The target is the endonuclease domain of Replication-associated protein A from Maize streak virus genotype A.

Target sequence: SHRNANTFLTYPKCPENPEIACQMIWELVVRWIPKYILCAREAHKDGSLHLHALLQTEKPVRISDSRFFDINGFHPNIQSAKSVNRVRDYILKEPLAVFERGTF

Starting binder, a nanobody numbered sequentially along its chain: EVQLVESGGGLVQPGGSLTLSCAASGSLSSDAIRAWYRQAPGKKRELVAGISGEGRAAYMDSVKGRFTISRDNAKNSVYLQMNSLRAEDTAVYYCAAFEDLSDSGERDYWGQGTLVTVSS

Predicted complex (target, then binder):
């Protein structure tokens, strides 16, 4: 299960466009009032594309379904973002593409 | 016990406007998330809009720019202003409230629904 206002998502081998991913994730969490999302595409060492997202909501997202954040069949690792600044810096280090929505 | 009561549904022409109201009775927390959902015949109930106790609103993209959610904490009420209505907006509209009980989980409250029909 996951209960946090700051969520870090990692989609391995996910080629999704960051803007489209941001839109999909944002709509999944409307009930918790999203404030900010950052999505970035990254090339992994094996040549595959990974997608990372940092999501902030006004109220803690509360889910027990591990597939809640699946987008287009891609299943993410779901983590609490203990330090949002560090997670944001990590995501923005060397991305191939980035999209942001809302206010950090 | 918390009860939510919707009002304001009715028949309206395409392009028209309608305001839904939802009053809460009982001891609902002022920081509870208030929301509107709708259910069209044969379809799943879907979220329309939500609003925090502090007044931050969020909308599904299908209604953004046409619908406005607001709340009046003094009256323990939430409203949905619906403009530029379309036939696909026809549904029973339900108000909801979500209280975060921390480690005890989340308490959900639902109203009985009010019918909105958009038809010429």
């Amino acid at each position: 299960s996951h209960r946090n206002a700051n969520t870090f998502l990692t989609y391995p081998k996910c080629p999704e466009n960051p803007e489209i991913a941001c839109q999909m994730i944002w709509e999944l969490v409307v009930r918790w009032i999203p404030k900010y999302i950052l999505c970035a595409r990254e090339a992994h060492k094996d040549g595959s594309l990974h997608l990372h997202a940092l999501l902030q909501t006004e109220k803690p997202v509360r889910i027990s379904d591990s597939r809640f954040f699946d987008i287009n069949g891609f299943h993410p690792n779901i983590q609490s973002a203990k330090s949002v600044n560090r997670v944001r810096d990590y995501i923005l280090k060397e991305p191939l593409a980035v999209f942001e929505r809302g206010t950090f | 016990e918390v009860q939510l009561v919707e009002s304001g549904g009715g028949l309206v022409q395409p392009g028209g406007s309608l305001t839904l109201s939802c009053a809460a009775s009982g001891s609902l927390s002022s920081d509870a998330i208030r929301a509107w959902y709708r259910q069209a015949p044969g379809k799943k109930r879907e979220l329309v809009a939500g609003i925090s106790g502090e007044g931050r609103a969020a909308y599904m993209d299908s209604v953004k720019g046409r619908f406005t959610i607001s709340r009046d904490n003094a009256k323990n009420s939430v409203y949905l202003q619906m403009n530029s209505l379309r036939a696909e907006d026809t549904a029973v509209y339900y108000c909801a409230a979500f209280e975060d009980l921390s480690d005890s989980g989340e308490r959900d409250y639902w109203g009985q629904g009010t019918l909105v029909t958009v038809s010429s």

All structures and binding outcomes described here are computed predictions, and none has been measured in an experiment.

What does the edit G105Y do in the binder's CDR3 loop, where the glycine only grazes the target's R62? It is expected to hurt, so the starting design remains the incumbent, the best design so far. The variant cannot be placed reliably on the target. A possible reason is that the loop needs glycine's small size or backbone freedom here.

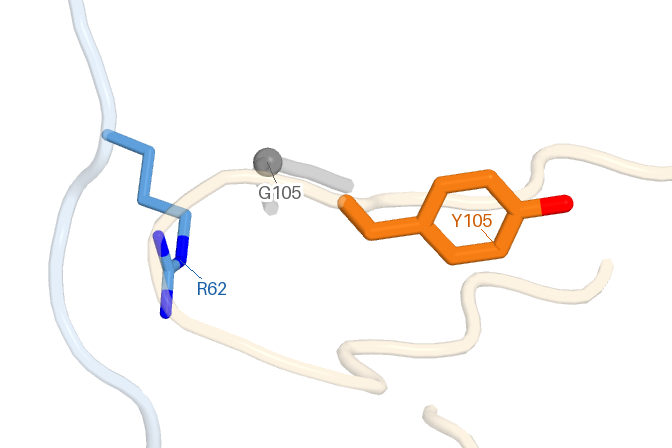
G105Y beside the target's R62, with the old side chain in gray, the new one in orange and the target in blue. Each close-up shows one of several predicted models, with close polar atoms joined by dashes; only those that persist from model to model count as bonds in the text.

How does G50I fare in CDR2, at a glycine that lightly contacts the target's I33? This edit is expected to hurt badly, and it leaves the binding geometry uncertain. Although a hydrophobic neighbour might seem to invite isoleucine, there may be no room for a branched side chain.

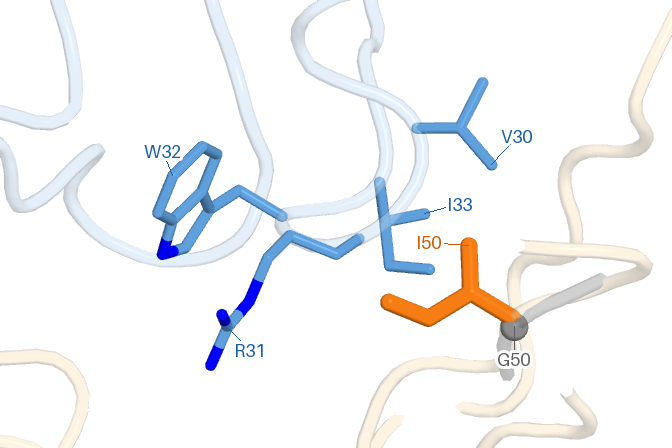
G50I, with the variant laid onto the earlier design's pose, near the target's V30, R31, W32 and I33.

The binder's Y59, also in CDR2, just brushes the target's V30, so what follows from Y59S? The serine is expected to hurt, and no dependable complex emerges. So faint a contact hardly explains the loss; the tyrosine ring may instead support the nanobody's own structure.

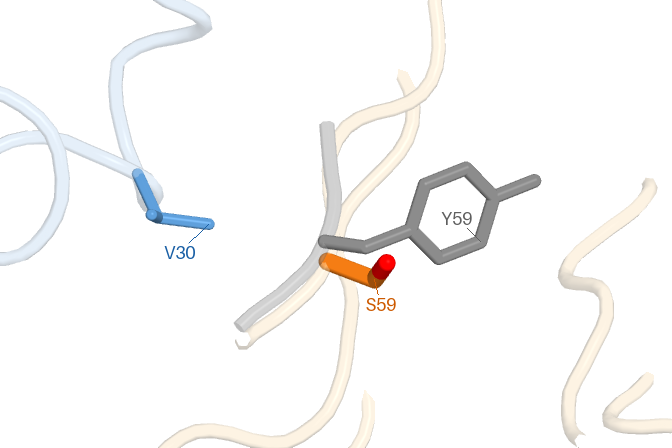
Y59S and the target's V30.

What if G50R puts a long, charged side chain where the binder's glycine skims the target's I33? Arginine is expected to hurt a great deal. Its contacts cannot be read with confidence, but two chemically different replacements have now fared poorly here, which suggests a shortage of space.

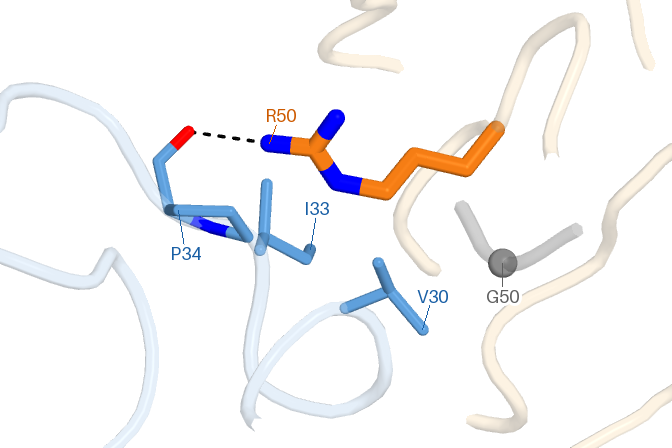
G50R among the target's V30, I33 and P34.

Does G105Q, a polar edit at the binder glycine on the fringe of the target's R62, help or hurt? It is expected to hurt, and gives no trustworthy bound structure. Glutamine is slimmer and more flexible than tyrosine, so their shared result points toward a need for glycine itself.

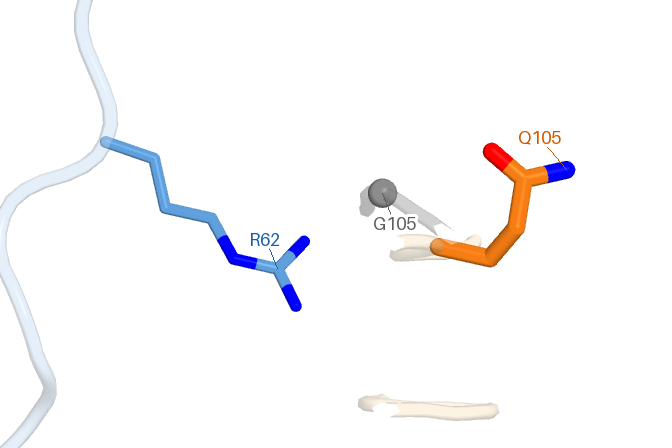
G105Q next to the target's R62.

In CDR2, R56 lies against the target's I33, K35 and E58 and forms a salt bridge with that glutamate; what does R56T do? The edit is expected to hurt. Where this variant sits is unclear, but a short, neutral threonine probably supplies neither arginine's contact surface nor its attraction to the acid.

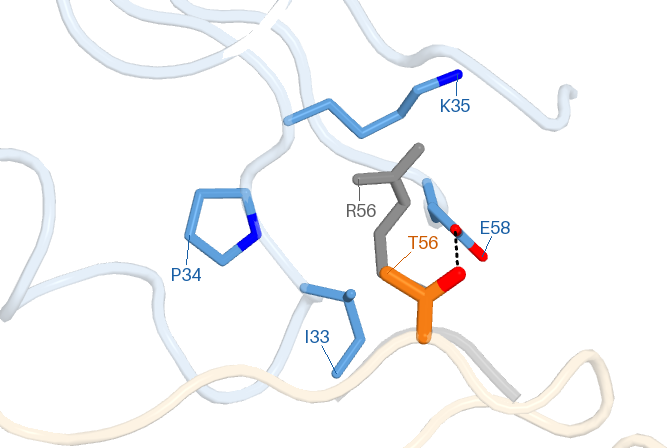
R56T with the target's I33, P34, K35 and E58.

What comes of I51V, which trims one carbon from a CDR2 residue in marginal contact with the target's I33? Valine is expected to hurt, and the starting design is still the incumbent. The variant has no reliable placement, and the old contact does not explain the result.

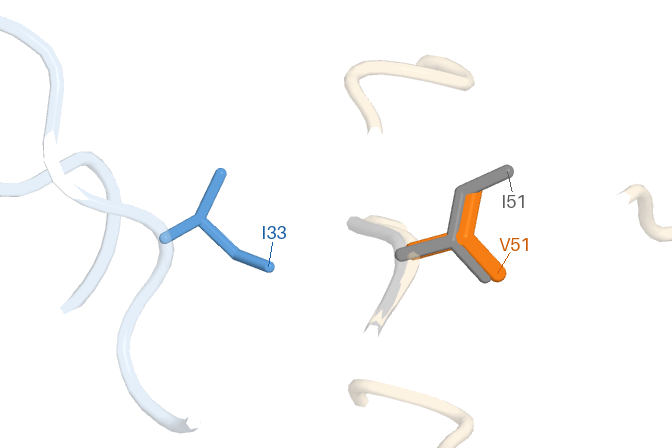
I51V near the target's I33.

The binder's S102 makes a backbone hydrogen bond to the target's R62, so how does CDR3 respond to S102G? This edit is expected to help, and it is carried forward in a new incumbent. G102 keeps the same backbone bond. The contacts therefore do not account for the gain, though glycine may let the loop hold its bound shape with less strain.

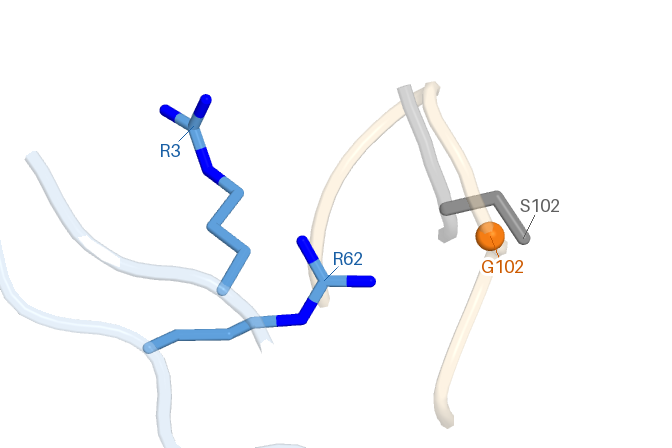
S102G with the target's R3 and R62.

What happens when G102I replaces that new glycine, with its backbone bond to the target's R62? Isoleucine is expected to hurt severely, and the complex becomes too uncertain to interpret. The order at this position is glycine, then serine, then isoleucine, consistent with a turn that grows less comfortable as the side chain gets larger.

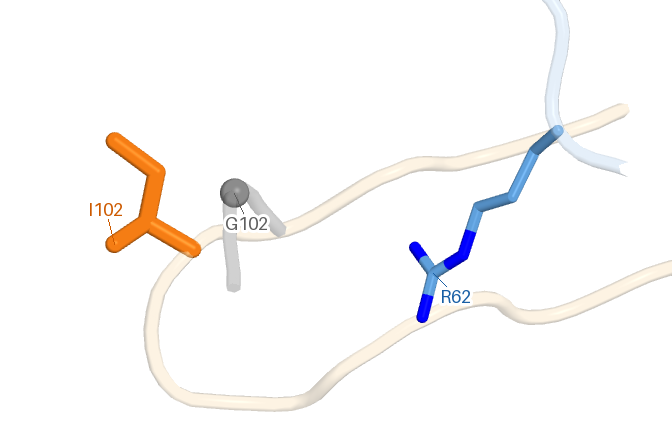
G102I beside the target's R62.

How does E54S play out in CDR2, where the binder's glutamate sits close to the target's E58? Serine is expected to help, and the edit joins S102G in the incumbent. S54 now forms a hydrogen bond with the target's E58. The likely benefit is twofold: repulsion between two negative charges disappears, and the target's carboxylate gains a hydrogen-bonding partner.

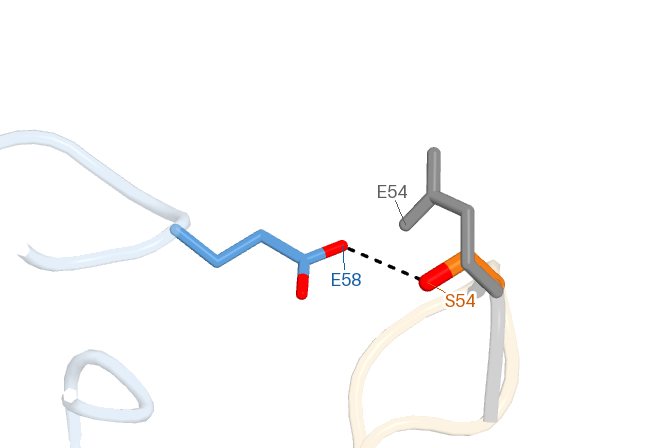
E54S and the target's E58.

In CDR3, E106 forms a salt bridge with the target's R31; what is the effect of E106Y? The change is expected to hurt greatly, with no clear binding arrangement predicted. Tyrosine can lie against an arginine, but it has no negative charge, and the missing ion pair is a plausible cause.

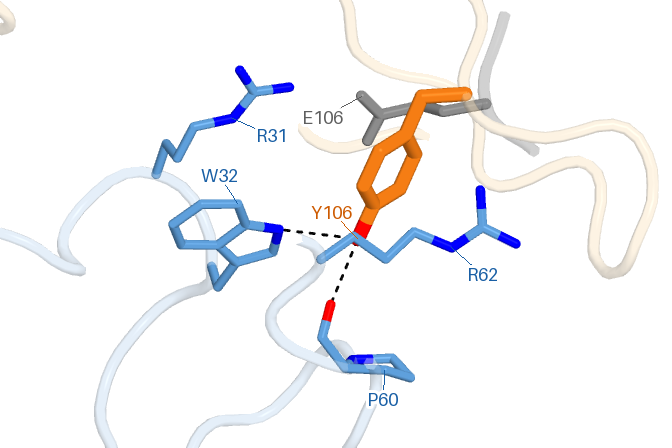
E106Y among the target's R31, W32, P60 and R62.

What does A58L bring to CDR2, where the alanine rests against the target's I33? It is expected to hurt considerably. The leucine reaches the target's W26, V30, I33 and P34, while the binder's E106 gains a hydrogen bond to the target's W32 and contact with its R62. However, the binder's D31 loses its backbone bond to the target's K59, and framework residues L47 and M60 lose contact with the target's R31 and E27, respectively. The extra bulk seems to shift the whole nanobody, so richer contact at one position can mean a poorer fit overall.

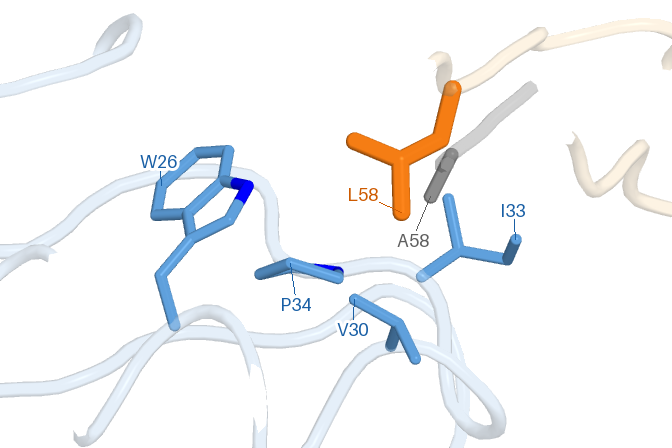
A58L with the target's W26, V30, I33 and P34.

The binder's S52 in CDR2 touches the target's E58 and hydrogen-bonds to it, so where does S52T lead? Threonine is expected to hurt sharply, and its contacts cannot be assigned reliably. It keeps a hydroxyl, but the added methyl may crowd the site or turn that hydroxyl away from its partner.

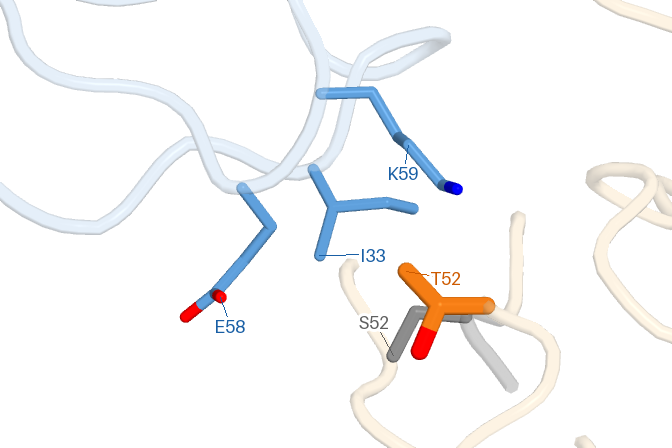
S52T near the target's I33, E58 and K59.

How about Y59L, exchanging the binder's tyrosine at the edge of the target's V30 for an aliphatic residue? Leucine is expected to hurt. It makes the same glancing contact, so the interface offers no explanation. As with serine, the loss of the ring may matter mainly within the binder.

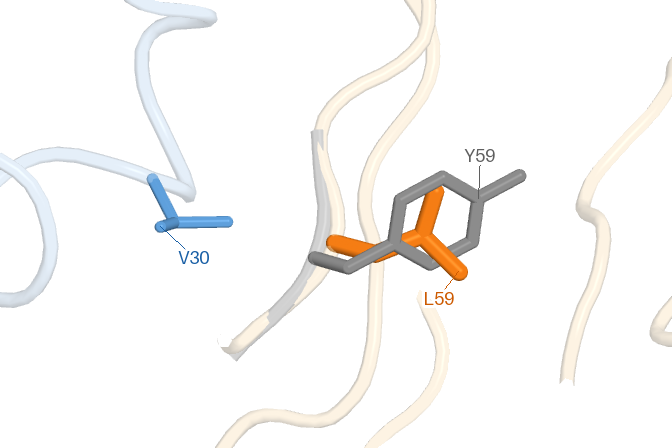
Y59L beside the target's V30.

In the incumbent's CDR3, D100 forms salt bridges with the target's R3 and R62; what does D100Y change? This edit is expected to hurt badly. Y100 leans on the target's P60 instead, and the binder's D31 and G105 lose their backbone bonds to the target's K59 and R62, respectively. Elsewhere, the binder gains contact between its D61 and the target's Q23, a salt bridge from D103 to the target's R3, and a hydrogen bond from E106 to the target's W32. These apparently cannot make up for removing an acid from a positively charged patch.

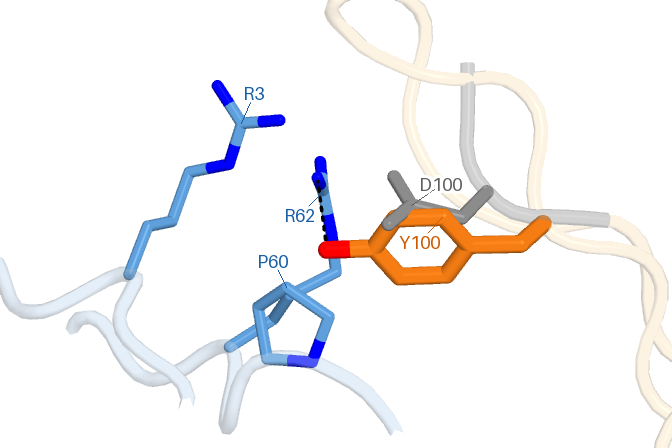
D100Y with the target's R3, P60 and R62.

Where does Y59I fall, given the binder tyrosine's faint contact with the target's V30? Isoleucine is expected to hurt heavily, more than serine or leucine did, and it yields no credible placement. All three lack the aromatic ring, and isoleucine's branching next to the backbone may add a steric cost.

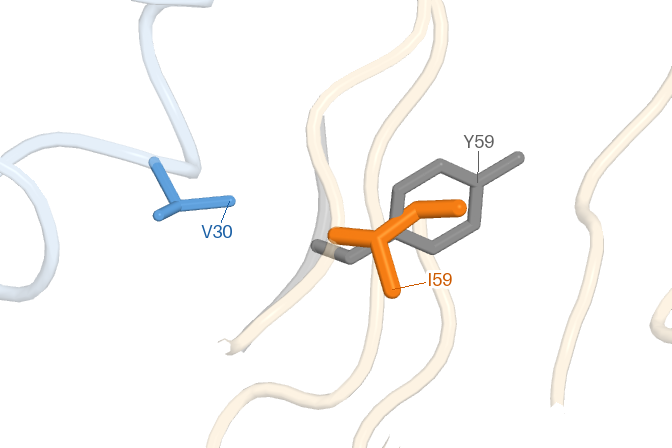
Y59I and the target's V30.

What results from S104G, at a CDR3 serine with no consistent target contact? Glycine is expected to help, and the incumbent takes on this edit. G104 makes a backbone hydrogen bond to the target's R62 as the binder's G102 gives one up, and the binder's D100 trades its salt bridge with the target's R3 for one with K59. Added backbone freedom probably lets the loop settle more favorably around the target's R62.

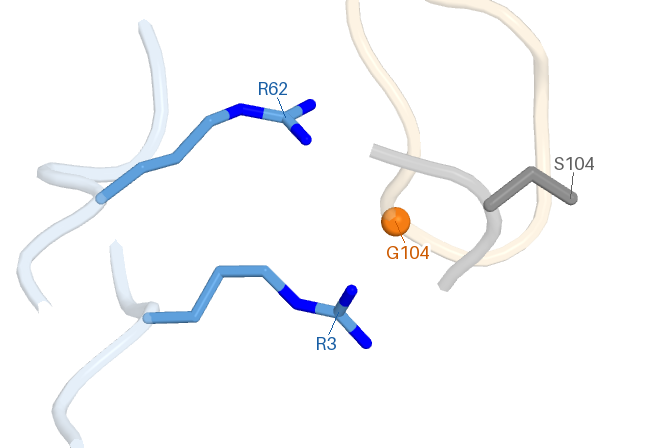
S104G, with the old binder laid onto the new pose, near the target's R3 and R62.

How does E106Q fare, keeping the shape but removing the charge of the binder glutamate that pairs with the target's R31? It is expected to hurt a great deal, so the incumbent stands. Q106 lies against the target's R62 instead, and the binder's S52 loses close contact with the target's I33 and E58. Salt bridges from the binder's D61 and D108 to the target's R101 and R31, respectively, appear but do not compensate. Together with E106Y, this suggests that the negative charge itself matters here.

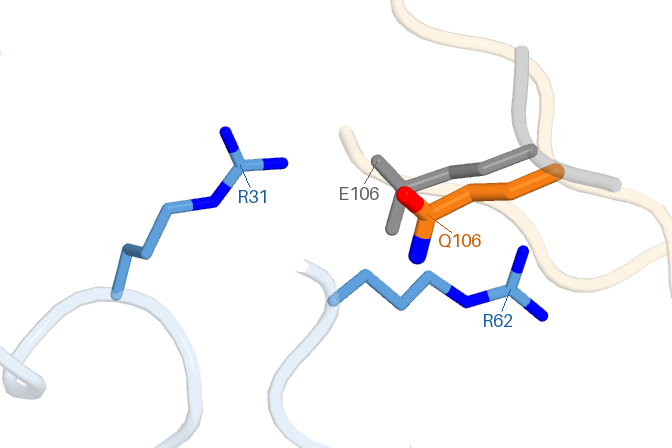
E106Q with the target's R31 and R62.

The best design overall carries E54S, S102G and S104G. Together these edits are expected to help greatly relative to the start, although confidence in the predicted interface is only moderate.

Final sequence: EVQLVESGGGLVQPGGSLTLSCAASGSLSSDAIRAWYRQAPGKKRELVAGISGSGRAAYMDSVKGRFTISRDNAKNSVYLQMNSLRAEDTAVYYCAAFEDLGDGGERDYWGQGTLVTVSS

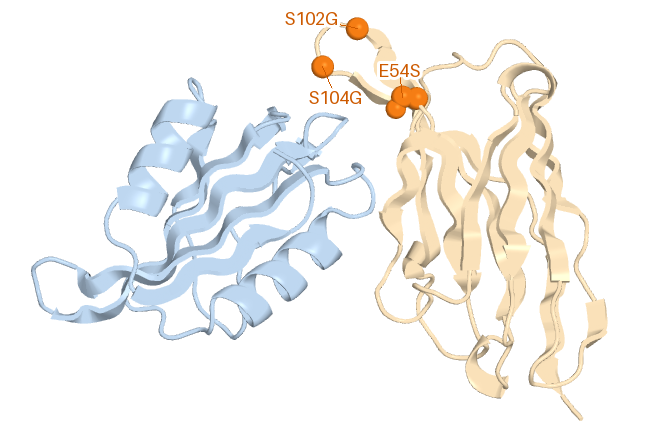
The whole final complex, with the target in pale blue, the binder in pale orange and the edits E54S, S102G and S104G marked by orange spheres.

Against this target, the predictions favor an acidic, flexible CDR3 facing the basic surface. The binder's D100 pairs with the target's K59 and R62, and its E106 pairs with the target's R31, while D31 in CDR1 adds a salt bridge to the target's K59. Glycine is preferred at binder positions 102, 104 and 105, with the last two making backbone bonds to the target's R62.

Around the target's E58, they favor small hydrogen-bond donors and a long positive side chain, supplied by the binder's S52, S54 and R56. The target's hydrophobic V30, I33 and P34 appear to suit a close approach by the binder's small G50 and A58. The binder's I33, L47, M60 and F98 add contact nearby, though no trial tests them.

The predictions argue against neutral replacements for the binder's D100 or E106, an acid at its position 54, and added bulk at its positions 50, 52, 58, 102 or 105. They also favor keeping the binder's I51 and Y59, since a residue that scarcely meets the target is not necessarily free to change.